# Mutating a minibinder against a DUF4136 domain-containing protein

The target was a DUF4136 domain-containing protein from a Cyclobacteriaceae bacterium.

Target sequence: MNYKYPLADEKLRSLLMLCLATLLFSCMSQTPHYNYADGNANQYFVTAFSLQYVPVKPEESSTGMYSGGEPAEIQLTQKQFNDLRQLFEKAISATSSHITDRVKMSGQVTRTTTSDTVMIILQPNAPEQIALESALKGLLGK

Starting binder sequence: DDDDKDLTIIVELLLKDGSLYPKPTAERIKNEDAVKDFAKEFKKKNPDAKGKLRVFILDKDGNIKKIVFDI

Here is the predicted structure of the unmutated complex.
């Protein structure tokens, strides 16, 4: 019945577990976050933990008639986020698919870190746009 | 403490014809109060940008802090 753990060992182990948890939390907060806007200005927001869809509503549209559908939010697994991150980074690096103007049907990709924000515009129907939209819609069940 | 400082905004303008303004912006701002000054300067620099301005204000972790319309 009476076993003796030195109290310092238990306090040290608990402290180390707490420190590990805080370090993991801090590392995740430094992970880049992403935004994708489709050709109709419907927005996708991607963090390490979530994907949020914020569609254009009729009252926000210039004609008053367009709806991007229903808002949605899901939690992301680490694998889902990493898969999305790879697609976002491929889009950002694919300079041959970038254009300067936000033309009809183009896609806008934004990456934000604590130190900078990068924004690029994908030409309509770029492979990187198609892949990114397919993945985002697939996660939201669209 | 300072979670409403050093924010990122994503800015879009929906033109009256239903198209998107060609020059979207993603920027860092000092705080949420700076959004109105940014919007004023944006419209001054882009006088042909007639439409509904949408500003998404993100916190440091990328979560939507606030959405501001039609400013």
């Amino acid at each position: 019945m009476n076993y003796k753990y030195p109290l310092a060992d238990e306090k040290l182990r608990s402290l180390l577990m707490l420190c590990l948890a805080t370090l993991l939390f801090s590392c995740m907060s430094q992970t880049p976050h992403y935004n994708y806007a489709d050709g109709n200005a419907n927005q996708y927001f991607v963090t390490a933990f979530s994907l949020q869809y914020v569609p254009v509503k009729p009252e926000e549209s210039s004609t008053g008639m367009y709806s991007g559908g229903e808002p949605a939010e899901i939690q992301l697994t680490q694998k889902q986020f990493n898969d999305l991150r790879q697609l976002f980074e491929k889009a950002i690096s694919a300079t041959s698919s970038h254009i300067t103007d936000r033309v009809k049907m183009s896609g806008q990709v934004t990456r934000t870190t604590t130190s900078d924000t990068v924004m690029i515009i994908l030409q309509p129907n770029a492979p990187e746009q198609i892949a990114l939209e397919s993945a985002l819609k697939g996660l939201l069940g669209k | 403490d300072d979670d409403d400082k050093d924010l990122t905004i994503i800015v879009e303008l929906l033109l009256k014809d239903g198209s998107l303004y060609p020059k979207p912006t993603a920027e860092r701002i000092k705080n949420e109060d700076a959004v109105k000054d940014f919007a004023k300067e944006f419209k001054k620099k882009n006088p042909d940008a007639k439409g509904k301005l949408r500003v998404f204000i993100l916190d440091k972790d990328g979560n939507i802090k606030k959405i501001v319309f039609d400013i």

All structures and binding outcomes described here were computed predictions, and none was measured experimentally.

## Trial 1: p.Leu14Val

Leu14, on the binder's first strand, rested against target Val56. Shortening it to valine left the modelled interface about level, so the starting design remained the current lead. Val14 lost that contact and only grazed target Ala41, which suggested that the packing against Val56 contributed little.

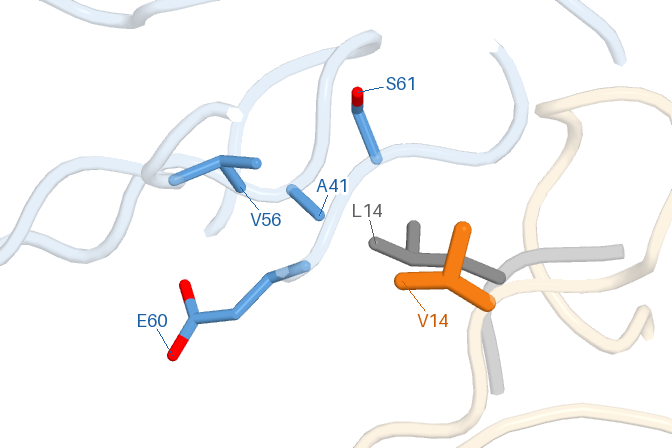
The p.Leu14Val site, with the old side chain gray, the new one orange, and target Ala41, Val56, Glu60 and Ser61 blue. Throughout, dashed lines are the polar contacts of just the one model drawn; only those that persist from model to model count as bonds in the text.

## Trial 2: p.Leu20Ala

Binder loop residue Leu20 lay against target Ala41 and Arg102. Trimming it to alanine was expected neither to help nor to hurt, and the mutation was dropped. Ala20 just brushed Arg102, so the bulk of leucine appeared dispensable.

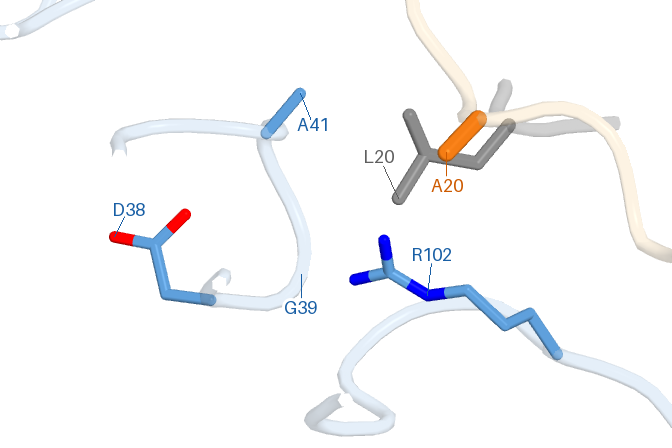
Mutation p.Leu20Ala beside target Asp38, Gly39, Ala41 and Arg102.

## Trial 3: p.Leu20Ala, p.Ala26Leu, p.Arg54Lys, p.Gly62Asn

The same loop mutation came with changes on three binder strands. Ala26 had touched target Met119, Arg54 had bonded to the target's Ala41 backbone and Glu60 side chain, and the Gly62 backbone had hydrogen-bonded to target His33. The modelled interface held steady, and none was kept.

On the target, Leu26 reached Thr110, Thr117 and Met119, Asn62 met His33 and Thr47, and Ala20 touched Arg102. Lys54 merely leaned on target Glu60, while binder Lys66 took over the salt bridge. Gains and losses may have cancelled.

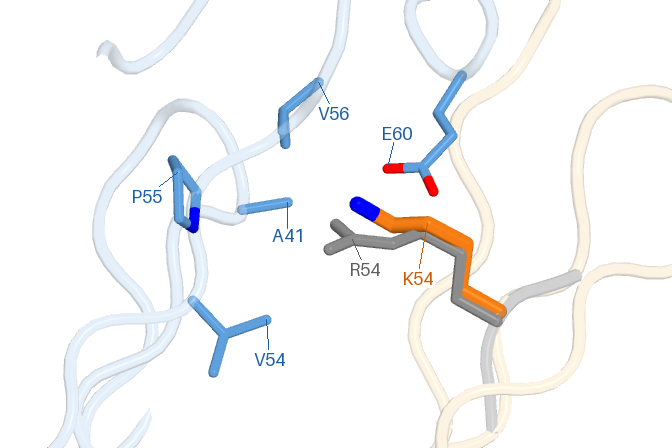
Mutation p.Arg54Lys with target Ala41, Val54, Pro55, Val56 and Glu60.

## Trial 4: p.Lys16Gln, p.Lys52Asn, p.Arg54Lys, p.Gly62Glu

Binder Arg54 and Gly62 changed again, along with loop residue Lys16, which skimmed target Ser62 and Thr63, and third-strand Lys52, which hydrogen-bonded to the target's Glu59 backbone and touched Glu60. No real change was predicted, so the current lead stood.

Gln16 and Asn52 made only faint contacts, while Glu62 hydrogen-bonded to target His33 and Thr47. Binder Lys54 and Lys66 formed salt bridges with target Glu60, as did binder Lys23 with target Asp101. These polar contacts seemed interchangeable with the old ones.

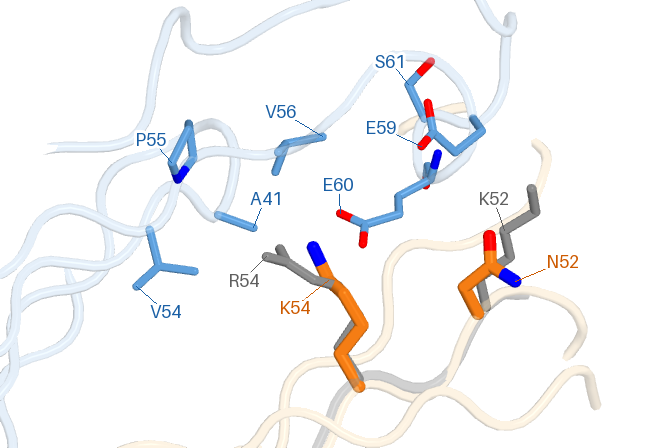
Mutations p.Arg54Lys and p.Lys52Asn near target Ala41, Val56, Glu59 and Glu60.

## Trial 5: p.Phe69Lys

On the binder's fourth strand, Phe69 sat against target Glu60. With lysine there, the modelled interface neither improved nor deteriorated, and phenylalanine stayed. Lys69 formed a salt bridge with Glu60, but binder Arg54 lost its hydrogen bond to the target's Ala41 backbone. Another positive charge probably offered little to an already paired glutamate.

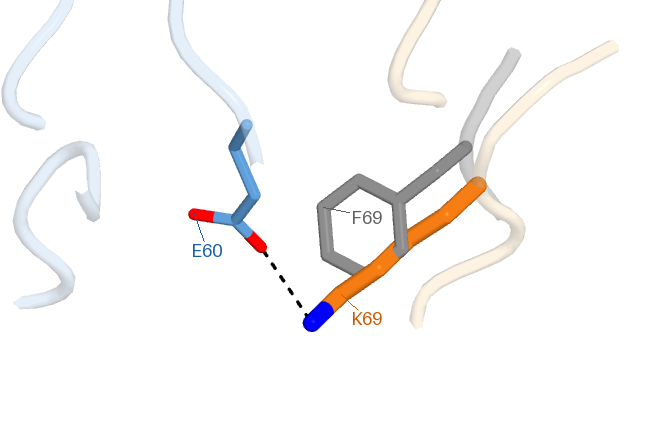
Mutation p.Phe69Lys next to target Glu60.

## Trial 6: p.Ile10Thr, p.Leu15His, p.Arg54Thr, p.Gly62Tyr

In the binder's first strand, Ile10 touched target Asn35 and the Leu15 backbone hydrogen-bonded to target Ser62. Replacing both, together with Arg54 and Gly62, was expected to make little difference, and the set was discarded.

Thr10 and His15 kept only glancing contacts, and Thr54 had no consistent partner. Tyr62 lay across target His33, Phe45 and Thr47 and hydrogen-bonded to the Tyr34 backbone. Its ring may have offset the losses, as may a new salt bridge from binder Lys66 to target Glu60.

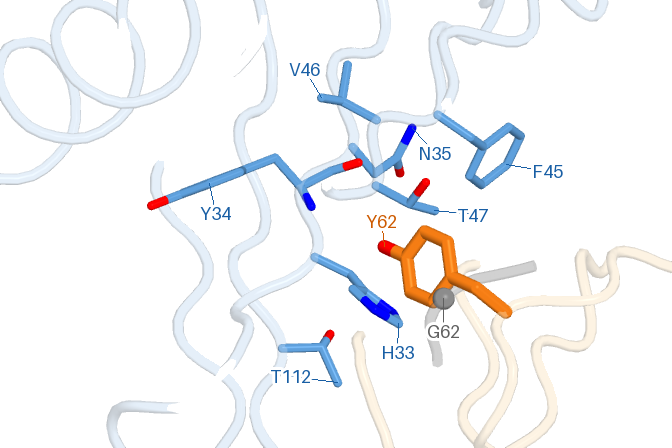
Mutation p.Gly62Tyr among target His33, Tyr34, Phe45 and Thr47.

## Trial 7: p.Tyr21Glu

Tyr21, in a binder loop, made marginal contact with target Arg102. Glutamate left the modelled interface much as before and was not adopted. Despite its complementary charge, Glu21 formed no salt bridge, perhaps because it was poorly placed to reach the arginine.

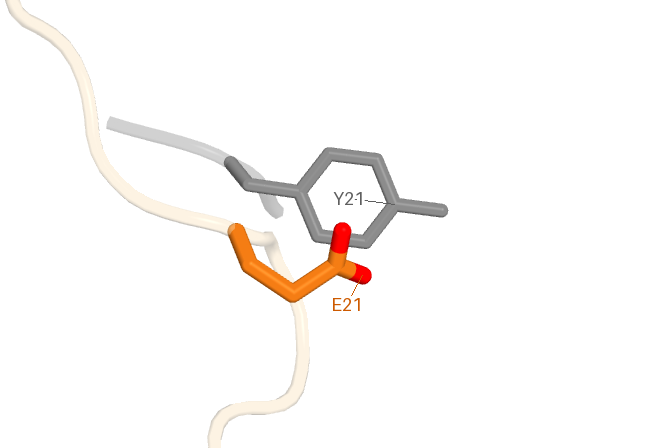
The p.Tyr21Glu site, with no target residue near enough to draw.

## Trial 8: p.Asp17Glu, p.Gly18Ala, p.Arg28Met, p.Lys60Leu

In the binder's loops, Asp17 grazed target Ser62, the Gly18 backbone hydrogen-bonded to it, and Lys60 brushed target His33. Second-strand Arg28 bonded to the backbones of target Thr113 and Thr114. The four mutations together were predicted to be neutral, leaving the current lead in place.

The binder shifted, and Glu17, Ala18 and Met28 had no lasting contacts. Leu60 touched target Thr114 and bonded through its backbone to His33, while binder Thr8 hydrogen-bonded to target Thr112. The new position apparently compensated for what was lost.

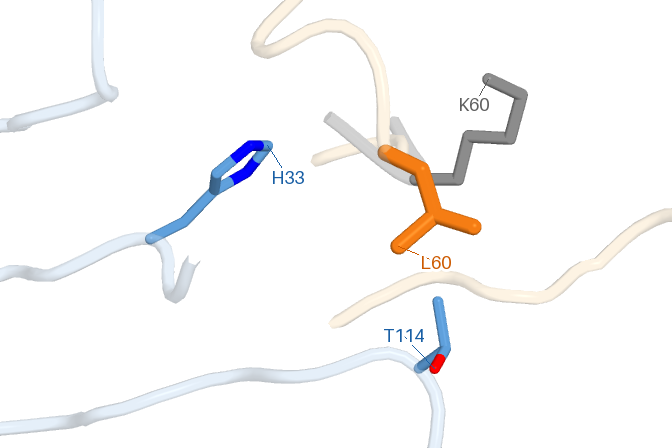
Mutation p.Lys60Leu with target His33 and Thr114.

## Trial 9: p.Asp6Tyr

Binder loop residue Asp6 had no regular partner on the target. The modelled interface was essentially unchanged by tyrosine, so aspartate remained. Tyr6 found no partner either, consistent with a position outside the interface.

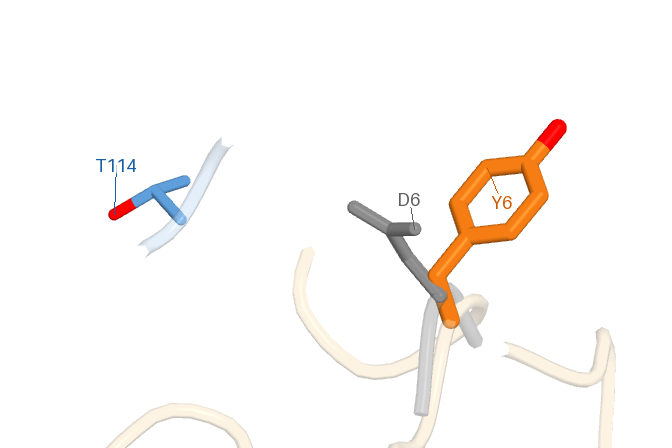
The p.Asp6Tyr site and target Thr114.

## Trial 10: p.Gly18Asp

Lacking a side chain, binder Gly18 met target Ser62 only through a backbone hydrogen bond. The modelled interface improved with aspartate, and this design became the current lead. Asp18 hydrogen-bonded to target Ser61, Ser62 and Thr63 and nestled against both serines. A carboxylate accepts hydrogen bonds from hydroxyls and backbone amides, which likely suited this polar loop.

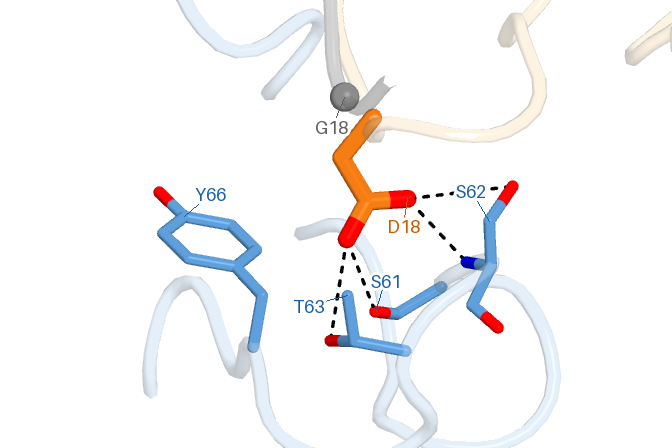
Mutation p.Gly18Asp beside target Ser61, Ser62, Thr63 and Tyr66.

## Trial 11: p.Phe56Leu

Phe56, on the binder's third strand, covered target Gln43, Phe45 and Val54. Leucine was expected to hurt severely and was rejected. The binder could no longer be placed reliably on the target, so no new contacts could be read. Since leucine is also hydrophobic, the size and flat face of the aromatic ring probably mattered.

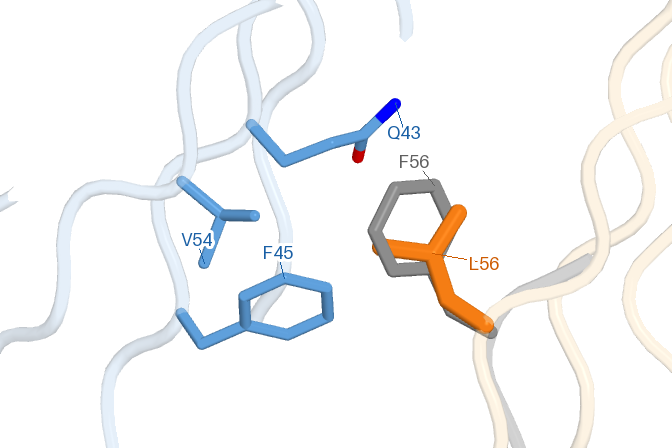
Mutation p.Phe56Leu with target Gln43, Phe45 and Val54.

## Trial 12: p.Pro22Asn, p.Phe56Gln, p.Asp61Asn, p.Ile64Tyr

Three other binder residues changed with Phe56. In the loops, Pro22 touched target Asp101 and paired backbones with Arg102, and Asp61 skimmed target His33 and Thr47. Fourth-strand Ile64 rested on target Phe45. The modelled interface deteriorated, and the current lead was retained.

Asn22 preserved proline's contacts and Asn61 stayed peripheral. Gln56 hydrogen-bonded to target Gln43 and touched Phe45, while Tyr64 spread over target Phe45, Gln52 and Val54. Losing the Phe56 ring was a plausible cause, perhaps softened by Tyr64, but the effects were not separated.

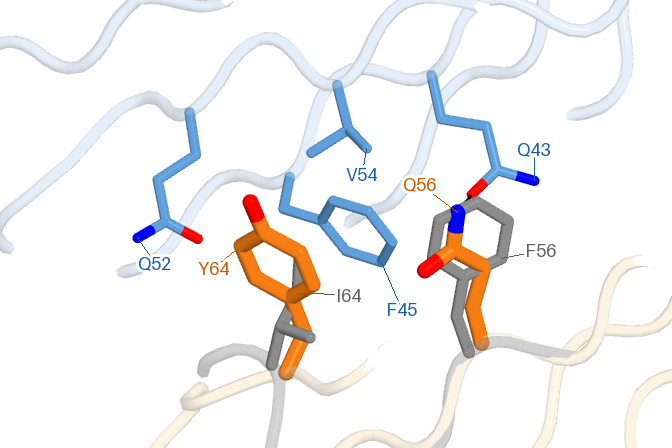
Mutations p.Phe56Gln and p.Ile64Tyr near target Gln43, Phe45, Gln52 and Val54.

## Trial 13: p.Arg28Glu

This mutation reversed the charge of binder Arg28, which hydrogen-bonded to the target backbone at Thr113 and Thr114. Neither help nor harm was expected, and arginine was kept. Glu28 had no stable contact, and the binder moved, bringing its Leu58 against target His33 and its Gly62 backbone to target Gln52. As in trial 8, the arginine's bonds seemed replaceable.

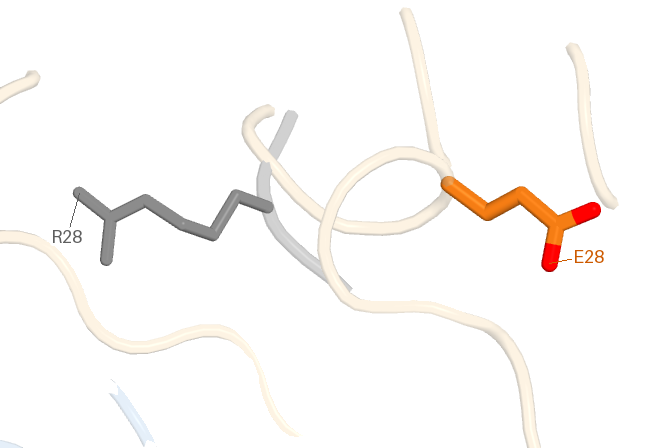
The p.Arg28Glu site, with the old binder overlaid on the new pose and no target residue close enough to show.

## Trial 14: p.Ile64Pro

Proline replaced binder Ile64, the fourth-strand residue lying on target Phe45. The modelled interface improved greatly, and Pro64 joined Asp18 in the current lead.

Pro64 touched both Phe45 and Gln52 of the target. Hydrogen bonds also appeared from binder Asn63 to target Gln52 and from binder Glu12 to target Gln43. Proline often disrupts strands, but its ring fits well against aromatic side chains, and here its rigidity may have settled the neighbouring backbone in a favorable shape.

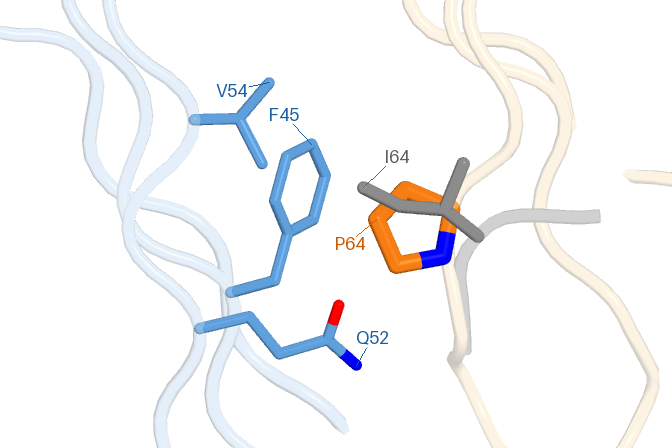
Mutation p.Ile64Pro beside target Phe45, Gln52 and Val54.

## Trial 15: p.Glu12Asp, p.Leu14Ile, p.Asp18Gly, p.Thr25Val

On the binder's first strand, Glu12 hydrogen-bonded to target Gln43 and formed a salt bridge with Arg102, and Leu14 touched target Val56. Binder Asp18 engaged the target's Ser61 to Thr63 loop, and second-strand Thr25 grazed target Met119. The combination was expected to help, and all four mutations entered the current lead, undoing trial 10.

Asp12 kept the Gln43 bond without the salt bridge, Ile14 and Val25 kept their predecessors' contacts, and Gly18 returned to its backbone bond with Ser62. Binder Leu20, Ala26 and Arg54 gained packing against target Ala41, Met119 and Glu60, respectively. The binder may have seated more snugly, though no single mutation could be credited.

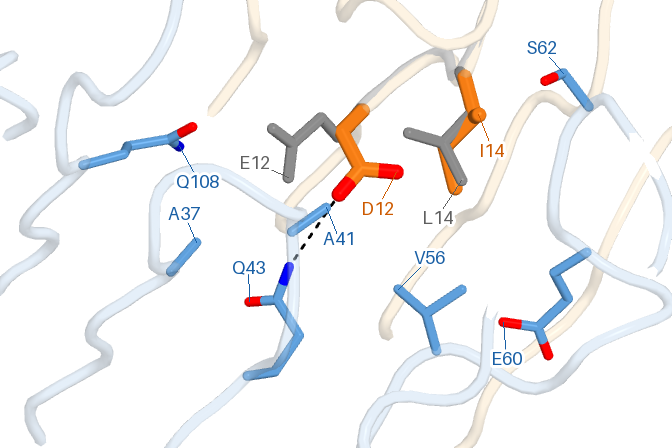
Mutations p.Glu12Asp and p.Leu14Ile among target Ala41, Gln43, Val56 and Gln108.

## Trial 16: p.Val68Thr

Val68, on the binder's fourth strand, leaned on target Glu60. Similarly shaped but polar, threonine left the modelled interface about the same and was not carried forward. Thr68 scarcely reached Glu60, while binder Ile14 gained contact with it, so the valine's packing seemed minor.

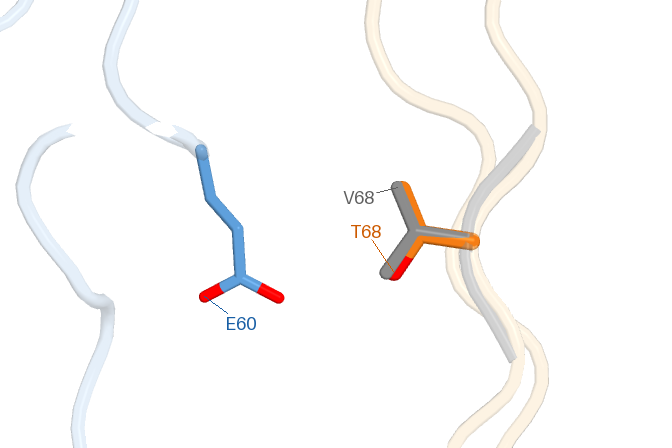
Mutation p.Val68Thr next to target Glu60.

## Trial 17: p.Leu20Phe

Binder Leu20, still against target Ala41 and Arg102, was enlarged to phenylalanine. The modelled interface deteriorated sharply, and leucine stayed.

Phe20 kept those partners and added target Gly39 and Asn40. However, binder Gly18 lost its bond to target Ser62, and binder Arg54 its packing against target Glu60. Given that alanine had been tolerated in the starting design, the ring was probably too bulky and displaced nearby contacts.

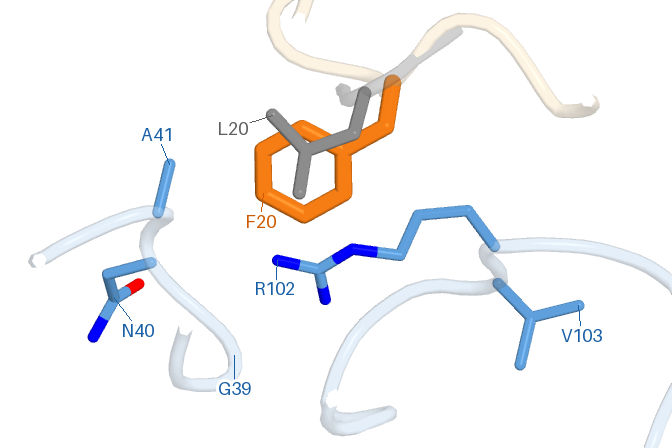
Mutation p.Leu20Phe with target Gly39, Asn40, Ala41 and Arg102.

## Trial 18: p.Ile10Asn, p.Leu20Glu, p.Pro64Thr, p.Val68Met

Four nonpolar binder residues changed: Ile10 on target Asn35 and Thr110, Leu20 on target Ala41 and Arg102, Pro64 on target Phe45, and Val68 on target Glu60. This set was expected to hurt greatly and was not kept.

Asn10 hydrogen-bonded to target Asn35 and Gln108. Thr64 stayed on Phe45 and bonded to target Gln52, while binder Asn63 lost its own bond there. Glu20 and Met68 hardly met the target. The new hydrogen bonds apparently did not repay the lost packing or proline's rigidity, though the share of each mutation was unknown.

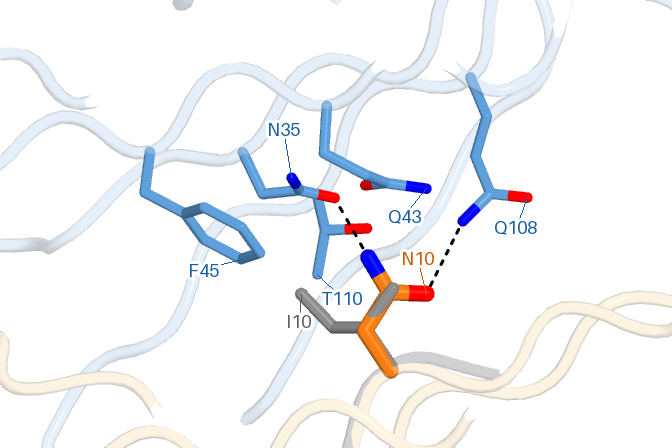
Mutation p.Ile10Asn near target Asn35, Gln43, Phe45, Gln108 and Thr110.

## The design with p.Glu12Asp, p.Leu14Ile, p.Thr25Val and p.Ile64Pro

The best design overall came from trial 15. Its modelled interface was confidently predicted and far improved over the start.

Final binder sequence: DDDDKDLTIIVDLILKDGSLYPKPVAERIKNEDAVKDFAKEFKKKNPDAKGKLRVFILDKDGNPKKIVFDI

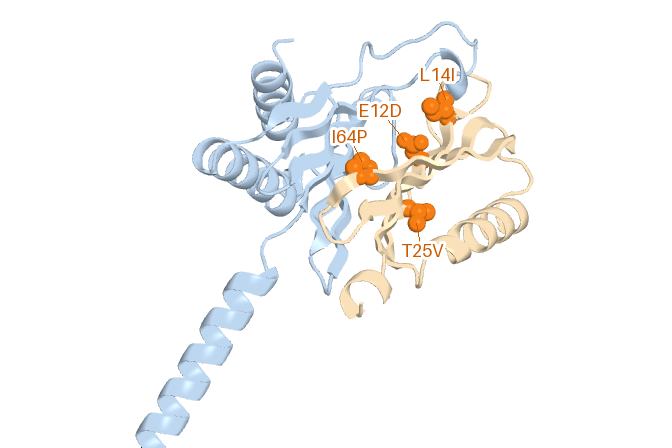
The final complex, with the target pale blue, the binder pale orange and side chains that differ from the start as orange spheres.

The predictions favored ring-shaped side chains around target Phe45: phenylalanine at binder position 56 and proline at 64, with Leu58 alongside and Asn63 hydrogen-bonding to target Gln52. They also favored binder Asp12, Ile14, Gly18 and Val25 as a group, with Asp12 bonded to target Gln43, although Asp18 had helped in an earlier background.

Binder position 20 suited a small or medium aliphatic residue beside target Ala41 and Arg102. Binder Arg54 and Lys66 supplied positive charge to target Glu60, but such polar contacts were often exchanged with little effect.

The changes to avoid, by these predictions, were removing the aromatic ring at 56, adding one at 20, and making positions 10, 20 and 64 polar together, which was tried only alongside p.Val68Met. Extra contacts alone were a poor guide to predicted binding.